Designing a nanobody against the tryptophan synthase alpha chain

The target was the alpha chain of a bacterial tryptophan synthase, and the binder was a 117-residue nanobody (VHH), numbered sequentially along its chain rather than by an antibody scheme. All structures and binding outcomes here were predicted computationally, and none was measured in an experiment.

Target sequence: MTDQNNSQHATRNTQHPTPNSPHSKKLNIYFTAGIPKLEDTPEIMKLIQHSGAQIMEIGMPYSDPVADGPVIQKAHEIALKNGMTIARLFSQLKSVKDEIKIPIVLMGYINPILSFGFEEFCKECKDSGVSGLIIPDLPPIEFEKNYGKILGKFGLNFIFLVTPETPDERIKYLDSLSSGFLYAVSSSSTTGNNAKEINNEEYLQRLADLNLKNPVMVGFGIKNKSDFEKVTEKAAGGIIGTAFVNILLENKDWATKGESFIRSIIN

Starting nanobody: QVQLQESGGGLVQPGGSLRLSCAASGSISSIYNVGWYRQAPGKQREPVAISYGDEFTKYAEPVKGRFTISRDNAQNKVYLQMNSLKPEDTAVYYCWLYSVLRQRESWGQGTQVTVSS

The two are predicted to dock like this:
Amino acid sequence: MTDQNNSQHATRNTQHPTPNSPHSKKLNIYFTAGIPKLEDTPEIMKLIQHSGAQIMEIGMPYSDPVADGPVIQKAHEIALKNGMTIARLFSQLKSVKDEIKIPIVLMGYINPILSFGFEEFCKECKDSGVSGLIIPDLPPIEFEKNYGKILGKFGLNFIFLVTPETPDERIKYLDSLSSGFLYAVSSSSTTGNNAKEINNEEYLQRLADLNLKNPVMVGFGIKNKSDFEKVTEKAAGGIIGTAFVNILLENKDWATKGESFIRSIIN
Amino acid sequence: QVQLQESGGGLVQPGGSLRLSCAASGSISSIYNVGWYRQAPGKQREPVAISYGDEFTKYAEPVKGRFTISRDNAQNKVYLQMNSLKPEDTAVYYCWLYSVLRQRESWGQGTQVTVSS
Repeated sequence: MTDQNNSQHATRNTQHPTPNSPHSKKLNIYFTAGIPKLEDTPEIMKLIQHSGAQIMEIGMPYSDPVADGPVIQKAHEIALKNGMTIARLFSQLKSVKDEIKIPIVLMGYINPILSFGFEEFCKECKDSGVSGLIIPDLPPIEFEKNYGKILGKFGLNFIFLVTPETPDERIKYLDSLSSGFLYAVSSSSTTGNNAKEINNEEYLQRLADLNLKNPVMVGFGIKNKSDFEKVTEKAAGGIIGTAFVNILLENKDWATKGESFIRSIIN
Repeated sequence: QVQLQESGGGLVQPGGSLRLSCAASGSISSIYNVGWYRQAPGKQREPVAISYGDEFTKYAEPVKGRFTISRDNAQNKVYLQMNSLKPEDTAVYYCWLYSVLRQRESWGQGTQVTVSS
């Protein structure tokens, strides 16, 4: 992100996910650390970057990942069985720090982070080249009163989630606390039909009409290039997790299949 | 939306105890974060006790050792046991919860606690 100081060098201490491409729609690829095998995480990171994604999001596995859908919940289970921990993830991130140039966002749940020590966790994020955090179970009021200052001390962006049911006033409030981007998720309670597609289009239009501070990244409804192009008509980019995680869980030539998948979205 | 209704406030002498109860209109078994906030006259609403699931509870410094948050998921209730009350604890106390799935907080209407001799 550019900071405002000097006409030649507008940089800030606070890092946030930025694209490498000046005017492209942004593709964020999510995966859960520690799948398919514990040691694969650094190679998956390099694959995501090489394949042309602009941001990567890495899930820290947890035993009760209530904000995630069934595929990603299964990935958490497998990663924990493989022995993935926050400490091991930091070691892996440091091992590739100089090779990874695109922003890294960690996604995780508050209890393991508190067990690690919140301030120590933020320090390790900075030391490992992490740009920002998604903690879906950290309440915004607690972020505002306490944890946000700690994150700011280490220059870390924080990304809040919004849903179709979130009122406009609350969307604006969450946006005001967010940095990097605002994460638009879908409702998990629908049984699905054509009305679901109409509701999603109205939802994205509503977000676009609010003139929010942060770019909106859409984390649902993207299976192919056509979906990505449709979503990015009204949003700054898209986040793909389930489809990519499925490739990793199938564990059959995931490097070739993963690269082909990512390139099929952006090319 | 879960609706929250507090009870158990009132007037109490310094050194006394009160137990606040908060009834939720729906199931809270899937609600990870529950808590209590308070607002004294002329002051901003501040956290008192926040439970982050079963593993972590954060108490405001002035109430540590005196207040205890608990919950009963079967009855959809959240409690605040307040012991050794001080005049400084006088405030409206608000029940609060945070739904991760909805990314949304719910607040009760508040219950007045007055600590006065």

The starting design used all three CDR loops and part of its framework. In CDR1, Tyr32 hydrogen-bonded to target Tyr62 and Asn111, and Asn33 to the backbone of target Asp137. Tyr52 and Phe56 of CDR2 lay against the target helix bearing Asn111 and Leu114. The nanobody's Tyr37, Trp96, Tyr98 and Trp107 together covered the target's Pro139, Pro140 and Ile141. Further along CDR3, Val100 reached target Val66 and Pro136, while Gln103 and Glu105 engaged target Arg170.

Design 1. Engineered into the starting design, p.Tyr52Ile preserved predicted binding. The CDR2 tyrosine had rested on target Leu114 and hydrogen-bonded to Glu142 and, through its backbone, to Asn111. Isoleucine only grazed target Ile110, Asn111 and Leu114. Since those losses cost nothing evident, the tyrosine's hydrogen bonds were probably dispensable. The starting design was retained.

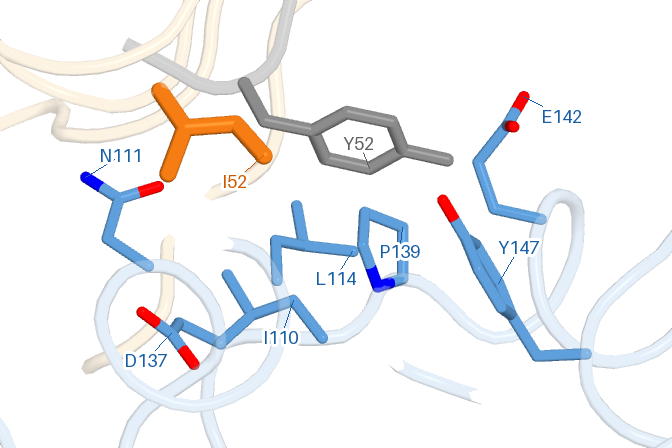
Close-up of p.Tyr52Ile near target Ile110, Asn111, Leu114 and Glu142, with the old side chain gray, the new one orange and target residues blue. These views use one predicted model apiece and draw its polar contacts as dashes; the description keeps to bonds found in a majority of the models.

Design 2. Here p.Glu55Leu/p.Phe56Lys was examined, and predicted binding was diminished. In CDR2, Glu55 had brushed target Asn111 and Ser115, whereas leucine found no lasting partner. Phe56 had covered target Asn111, Leu114 and Ser115; lysine stayed against Asn111 and hydrogen-bonded to Ser115 but left Leu114. A charged chain is plausibly a poor substitute for an aromatic ring beside a leucine, although either mutation could have been responsible. Neither was kept.

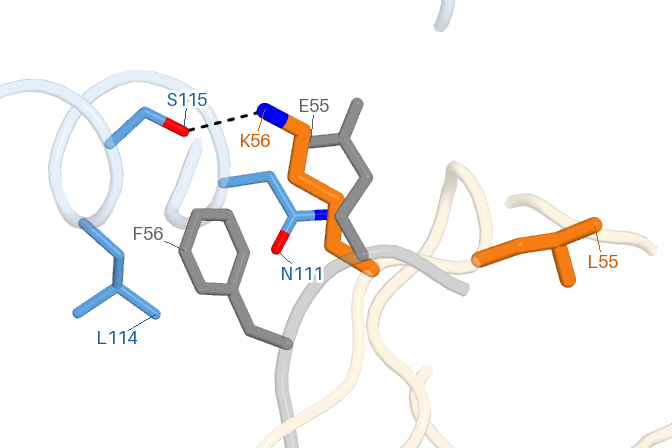
Close-up of p.Glu55Leu/p.Phe56Lys with target Asn111, Leu114 and Ser115.

Design 3. Following p.Tyr98Phe, the target was expected to be bound about as well as by the starting design. This CDR3 mutation removed only a hydroxyl group. The ring still lay against target Pro139 and Pro140, and now also met Asp137. Aromatic faces stack well on prolines, so the ring was probably what mattered here. Without a gain, Tyr98 stayed.

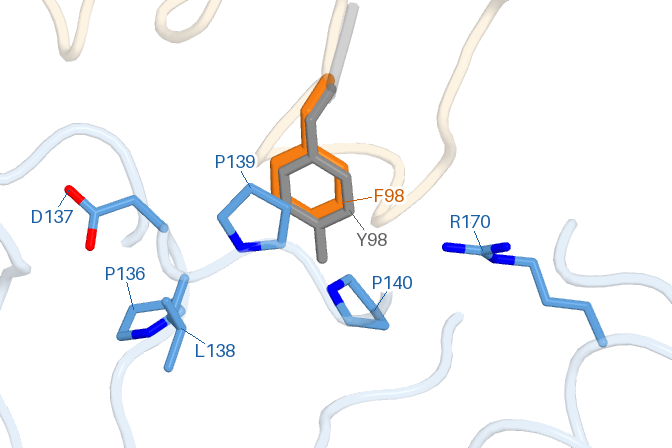
Close-up of p.Tyr98Phe with target Asp137, Pro139 and Pro140.

Design 4. The predicted affinity conferred by p.Arg104His trailed that of the starting design. Both the old and new CDR3 side chains leaned on target Pro167, so the local contacts did not explain the drop. Elsewhere, nanobody Pro47 lost touch with target Lys145 and Phe56 with target Asn111, which may reflect a small shift in the pose. The mutation was dropped.

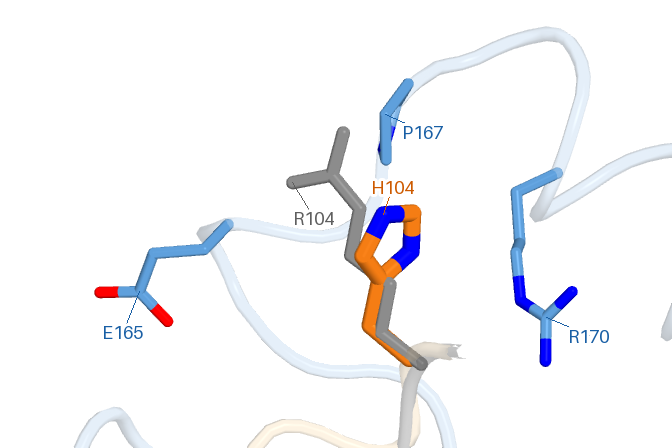
Close-up of p.Arg104His with target Glu165, Pro167 and Arg170.

Design 5. The result for p.Ile31Ser was greatly improved predicted binding. Ile31, in CDR1, had made no consistent contact with the target, whereas the smaller serine settled against target Val66. New hydrogen bonds joined nanobody Ser30 to target Asp64 and nanobody Glu55 to target Tyr62, although Tyr32 lost its bond to Tyr62. Removing a bulky, branched side chain may have let CDR1 fit more closely against this target loop. This became the best design so far.

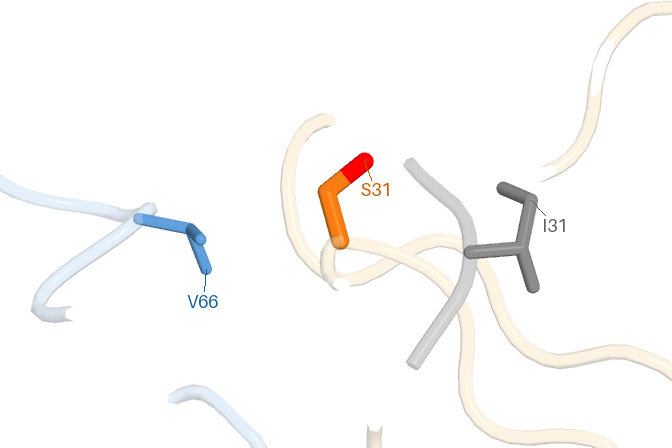
Close-up of p.Ile31Ser with target Val66.

Design 6. Modelled binding for the p.Ser30Thr/p.Tyr52Val variant seemed weaker than for the best design so far. Threonine in CDR1 kept the serine's hydrogen bond to target Asp64. In CDR2, valine touched target Ile110 and Asn111, but lacked the tyrosine's reach to Leu114 and its hydrogen bonds to Asn111 and Glu142. Valine may have been too short for the space, though the paired mutations left the cause uncertain. Both were discarded.

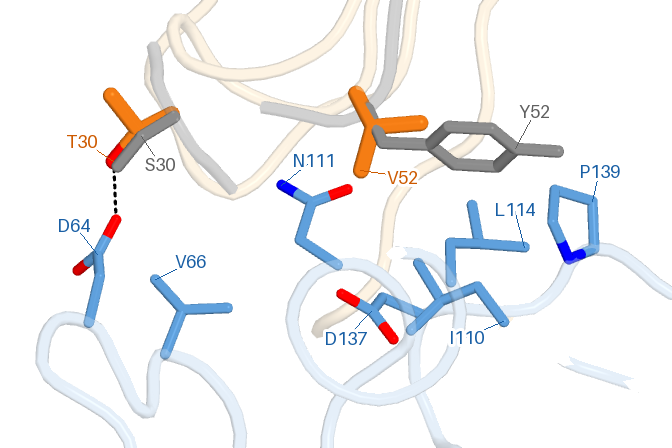
Close-up of p.Ser30Thr/p.Tyr52Val with target Asp64, Ile110, Asn111 and Leu114.

Design 7. Introduced into the best design so far, p.Arg104Leu left predicted binding about the same. Arginine had lain against target Pro167, while leucine lightly touched Glu165, Thr166, Pro167 and Arg170. Nearby in CDR3, Arg102 gained a salt bridge to target Glu165, and Glu105 pressed against target Arg170. A positive charge at position 104 therefore appeared unnecessary. The mutation was not adopted at this step.

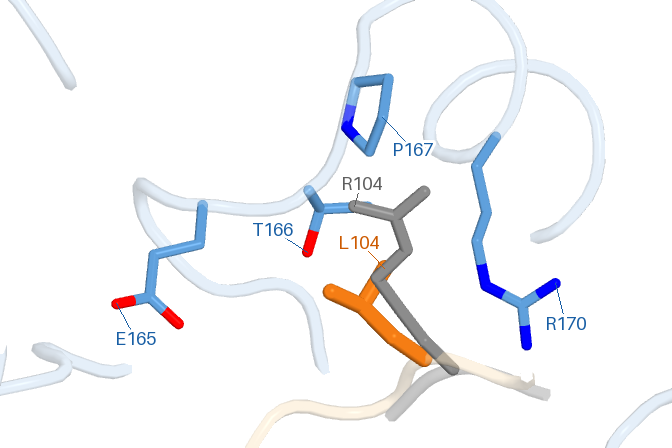
Close-up of p.Arg104Leu with target Glu165, Thr166, Pro167 and Arg170.

Design 8. When p.Tyr98Arg was examined, predicted binding was sharply diminished. Tyrosine had covered target Pro139 and Pro140, but the arginine variant could not be placed reliably on the target, so its contacts were unknown. Given that phenylalanine had been tolerated, the likely explanation was that this nonpolar patch suited a ring much better than a flexible, charged chain. Tyr98 was retained.

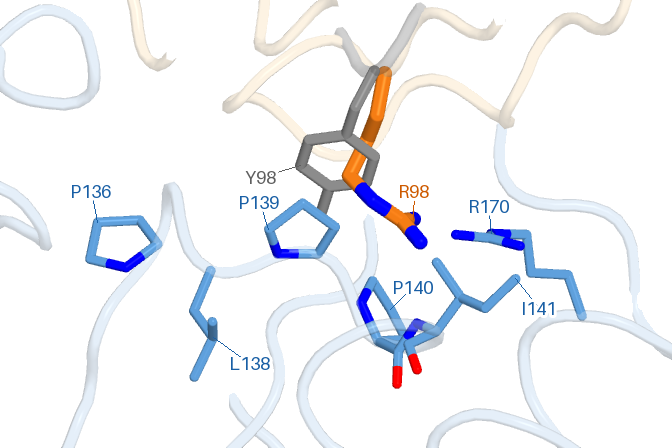
Close-up of p.Tyr98Arg, laid onto the earlier design's pose, with target Pro139, Pro140 and Ile141.

Design 9. With p.Tyr52Leu, the target was predicted to be bound about as well as by the best design so far. Leucine kept the contact with target Ile110 and the backbone hydrogen bond to Asn111, gave up Leu114 and Glu142, and picked up Pro139. As with isoleucine, a fairly large hydrophobic side chain seemed able to stand in for the CDR2 tyrosine. It offered no advantage and was set aside.

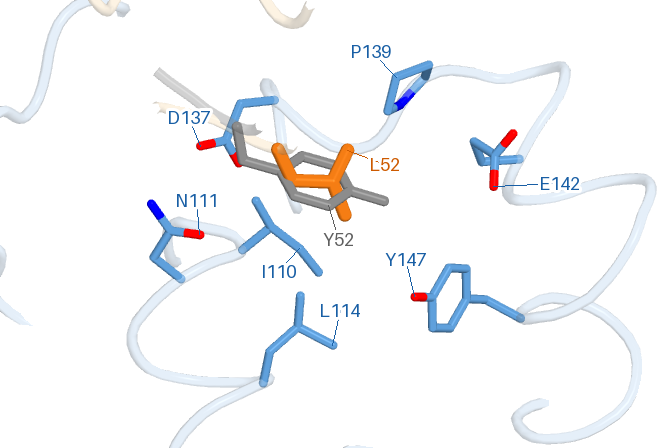
Close-up of p.Tyr52Leu with target Ile110, Asn111, Pro139 and Glu142.

Design 10. The computed affinity conferred by p.Lys58Val exceeded that of the best design so far. This CDR2 lysine had hydrogen-bonded to target Tyr147, whereas valine merely skimmed target Leu114, so the contacts alone did not account for the gain. Perhaps the bond had not repaid the cost of restraining a long, charged side chain, or valine better supported the local backbone. Val58 was carried forward alongside Ser31.

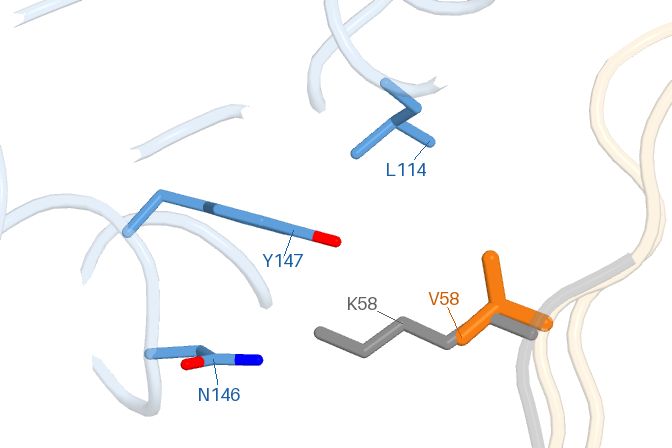
Close-up of p.Lys58Val with target Leu114, Asn146 and Tyr147.

Design 11. For p.Asn33Val/p.Arg104Leu, the upshot was improved predicted binding. In CDR1, valine exchanged the asparagine's hydrogen bond to the target Asp137 backbone for nonpolar contact with Pro139. In CDR3, leucine rested on target Thr166, where arginine had met Pro167 and Arg170. Nanobody Tyr98 also gained a hydrogen bond to the target Pro136 backbone, while Tyr52 lost its hold on target Asn111 and Leu114. Leu104 alone had been neutral in design 7, hinting that better coverage of Pro139 helped, but Val33 was never tried separately, so the gain belonged to the pair. Both joined the best design so far.

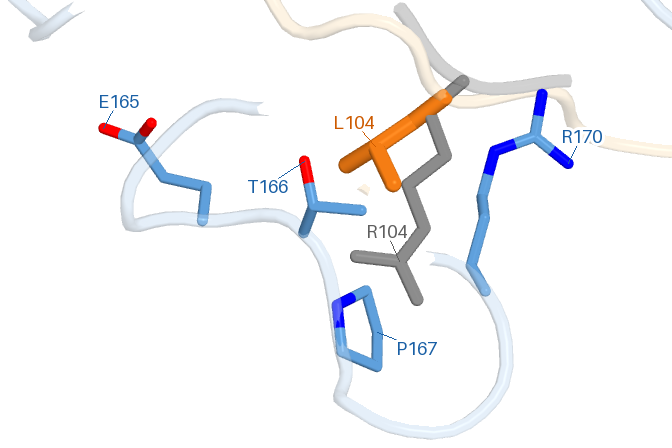
Close-up of p.Arg104Leu with target Glu165, Thr166, Pro167 and Arg170.

Design 12. Predicted binding for the p.Tyr52Ser/p.Leu104Phe variant seemed far weaker than for the best design so far. Tyr52 had been lying against target Ile110 and Pro139, and serine made only glancing contact with Asn111 and Asp137. Phenylalanine at 104 met target Pro167 and Arg170 instead of Thr166. A small polar residue at 52 probably left hydrophobic surface uncovered, consistent with the earlier mutations there, but the ring at 104 may also have contributed. Neither was kept.

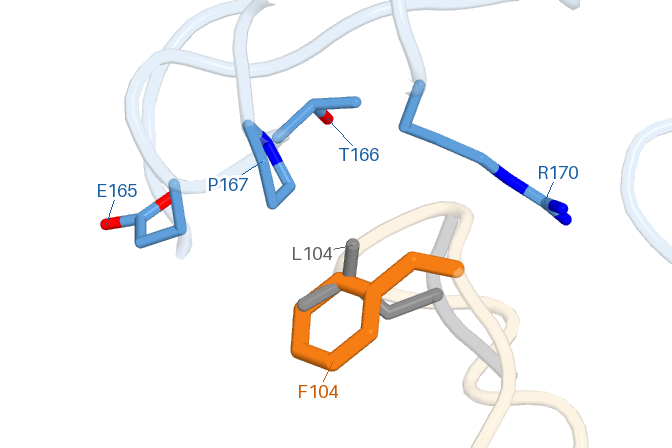
Close-up of p.Leu104Phe with target Glu165, Thr166, Pro167 and Arg170.

Design 13. Built into the best design so far, p.Leu101Phe/p.Leu104Tyr loosened predicted binding. Both mutations enlarged CDR3 side chains. Leu101 had lightly touched target Val66, Ala67 and Thr163, whereas phenylalanine turned to Ser188. Tyrosine at 104 lost the leucine's contact with target Thr166 and scarcely reached Arg170. Every design with a ring at 104 had now fared worse, suggesting a poor fit, although only histidine had been tried alone. Both leucines stayed.

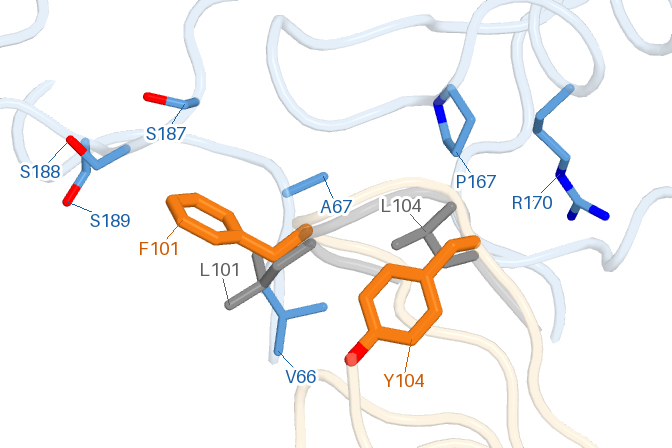
Close-up of p.Leu101Phe/p.Leu104Tyr with target Val66, Ala67, Arg170 and Ser188.

Design 14. Here p.Ser31Thr/p.Val100Phe was examined, and predicted binding was essentially unaffected. Threonine in CDR1 met target Val66 as serine had. Phenylalanine in CDR3 kept the valine's contacts with target Val66, Pro136 and Asp137, and added Ala67. However, nanobody Ser30 lost its hydrogen bond to target Asp64, and Gln103 traded its bond to the target Pro136 backbone for bonds to Leu161 and Thr166. Gains and losses may have cancelled, and the pair was not adopted.

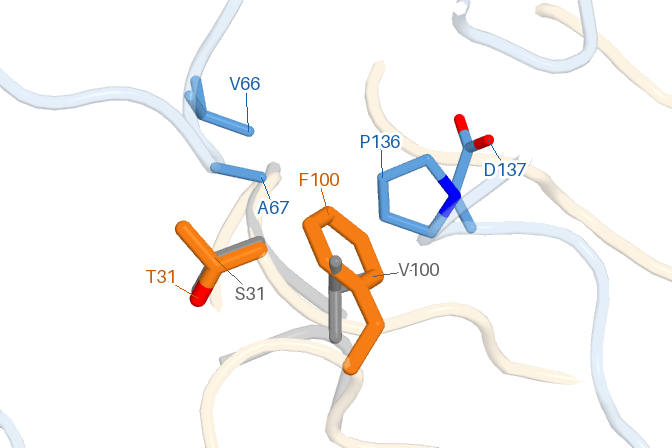
Close-up of p.Ser31Thr/p.Val100Phe with target Val66, Ala67, Pro136 and Asp137.

The best design overall was design 11, carrying p.Ile31Ser/p.Asn33Val/p.Lys58Val/p.Arg104Leu. Its interface was modelled with confidence, and its predicted binding was far better than that of the starting design.

Final nanobody: QVQLQESGGGLVQPGGSLRLSCAASGSISSSYVVGWYRQAPGKQREPVAISYGDEFTVYAEPVKGRFTISRDNAQNKVYLQMNSLKPEDTAVYYCWLYSVLRQLESWGQGTQVTVSS

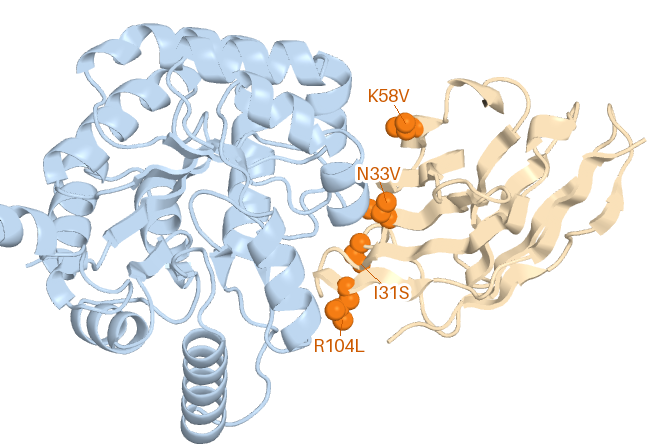
The whole final complex, with the target pale blue, the nanobody pale orange and the side chains that differ from the start as orange spheres.

Taken together, the predictions favored nonpolar cover over the target's Pro139, Pro140 and Ile141, supplied by nanobody Val33, Tyr37, Trp96, Trp107 and an aromatic ring at 98. They favored a small polar residue at 31 beside target Val66, with Ser30 free to bond to target Asp64. Near the helix bearing target Ile110 and Leu114, the preferred arrangement was tyrosine, leucine or isoleucine at 52, phenylalanine at 56 and valine rather than lysine at 58. In CDR3, Val100 lay against target Val66 and Pro136, Gln103 and Glu105 engaged target Arg170, and position 104 accepted leucine or arginine. The predictions argued most clearly against arginine at 98, isoleucine at 31 and histidine at 104. On the less certain evidence of paired mutations, they also disfavored short side chains at 52, lysine at 56 and larger rings at 104.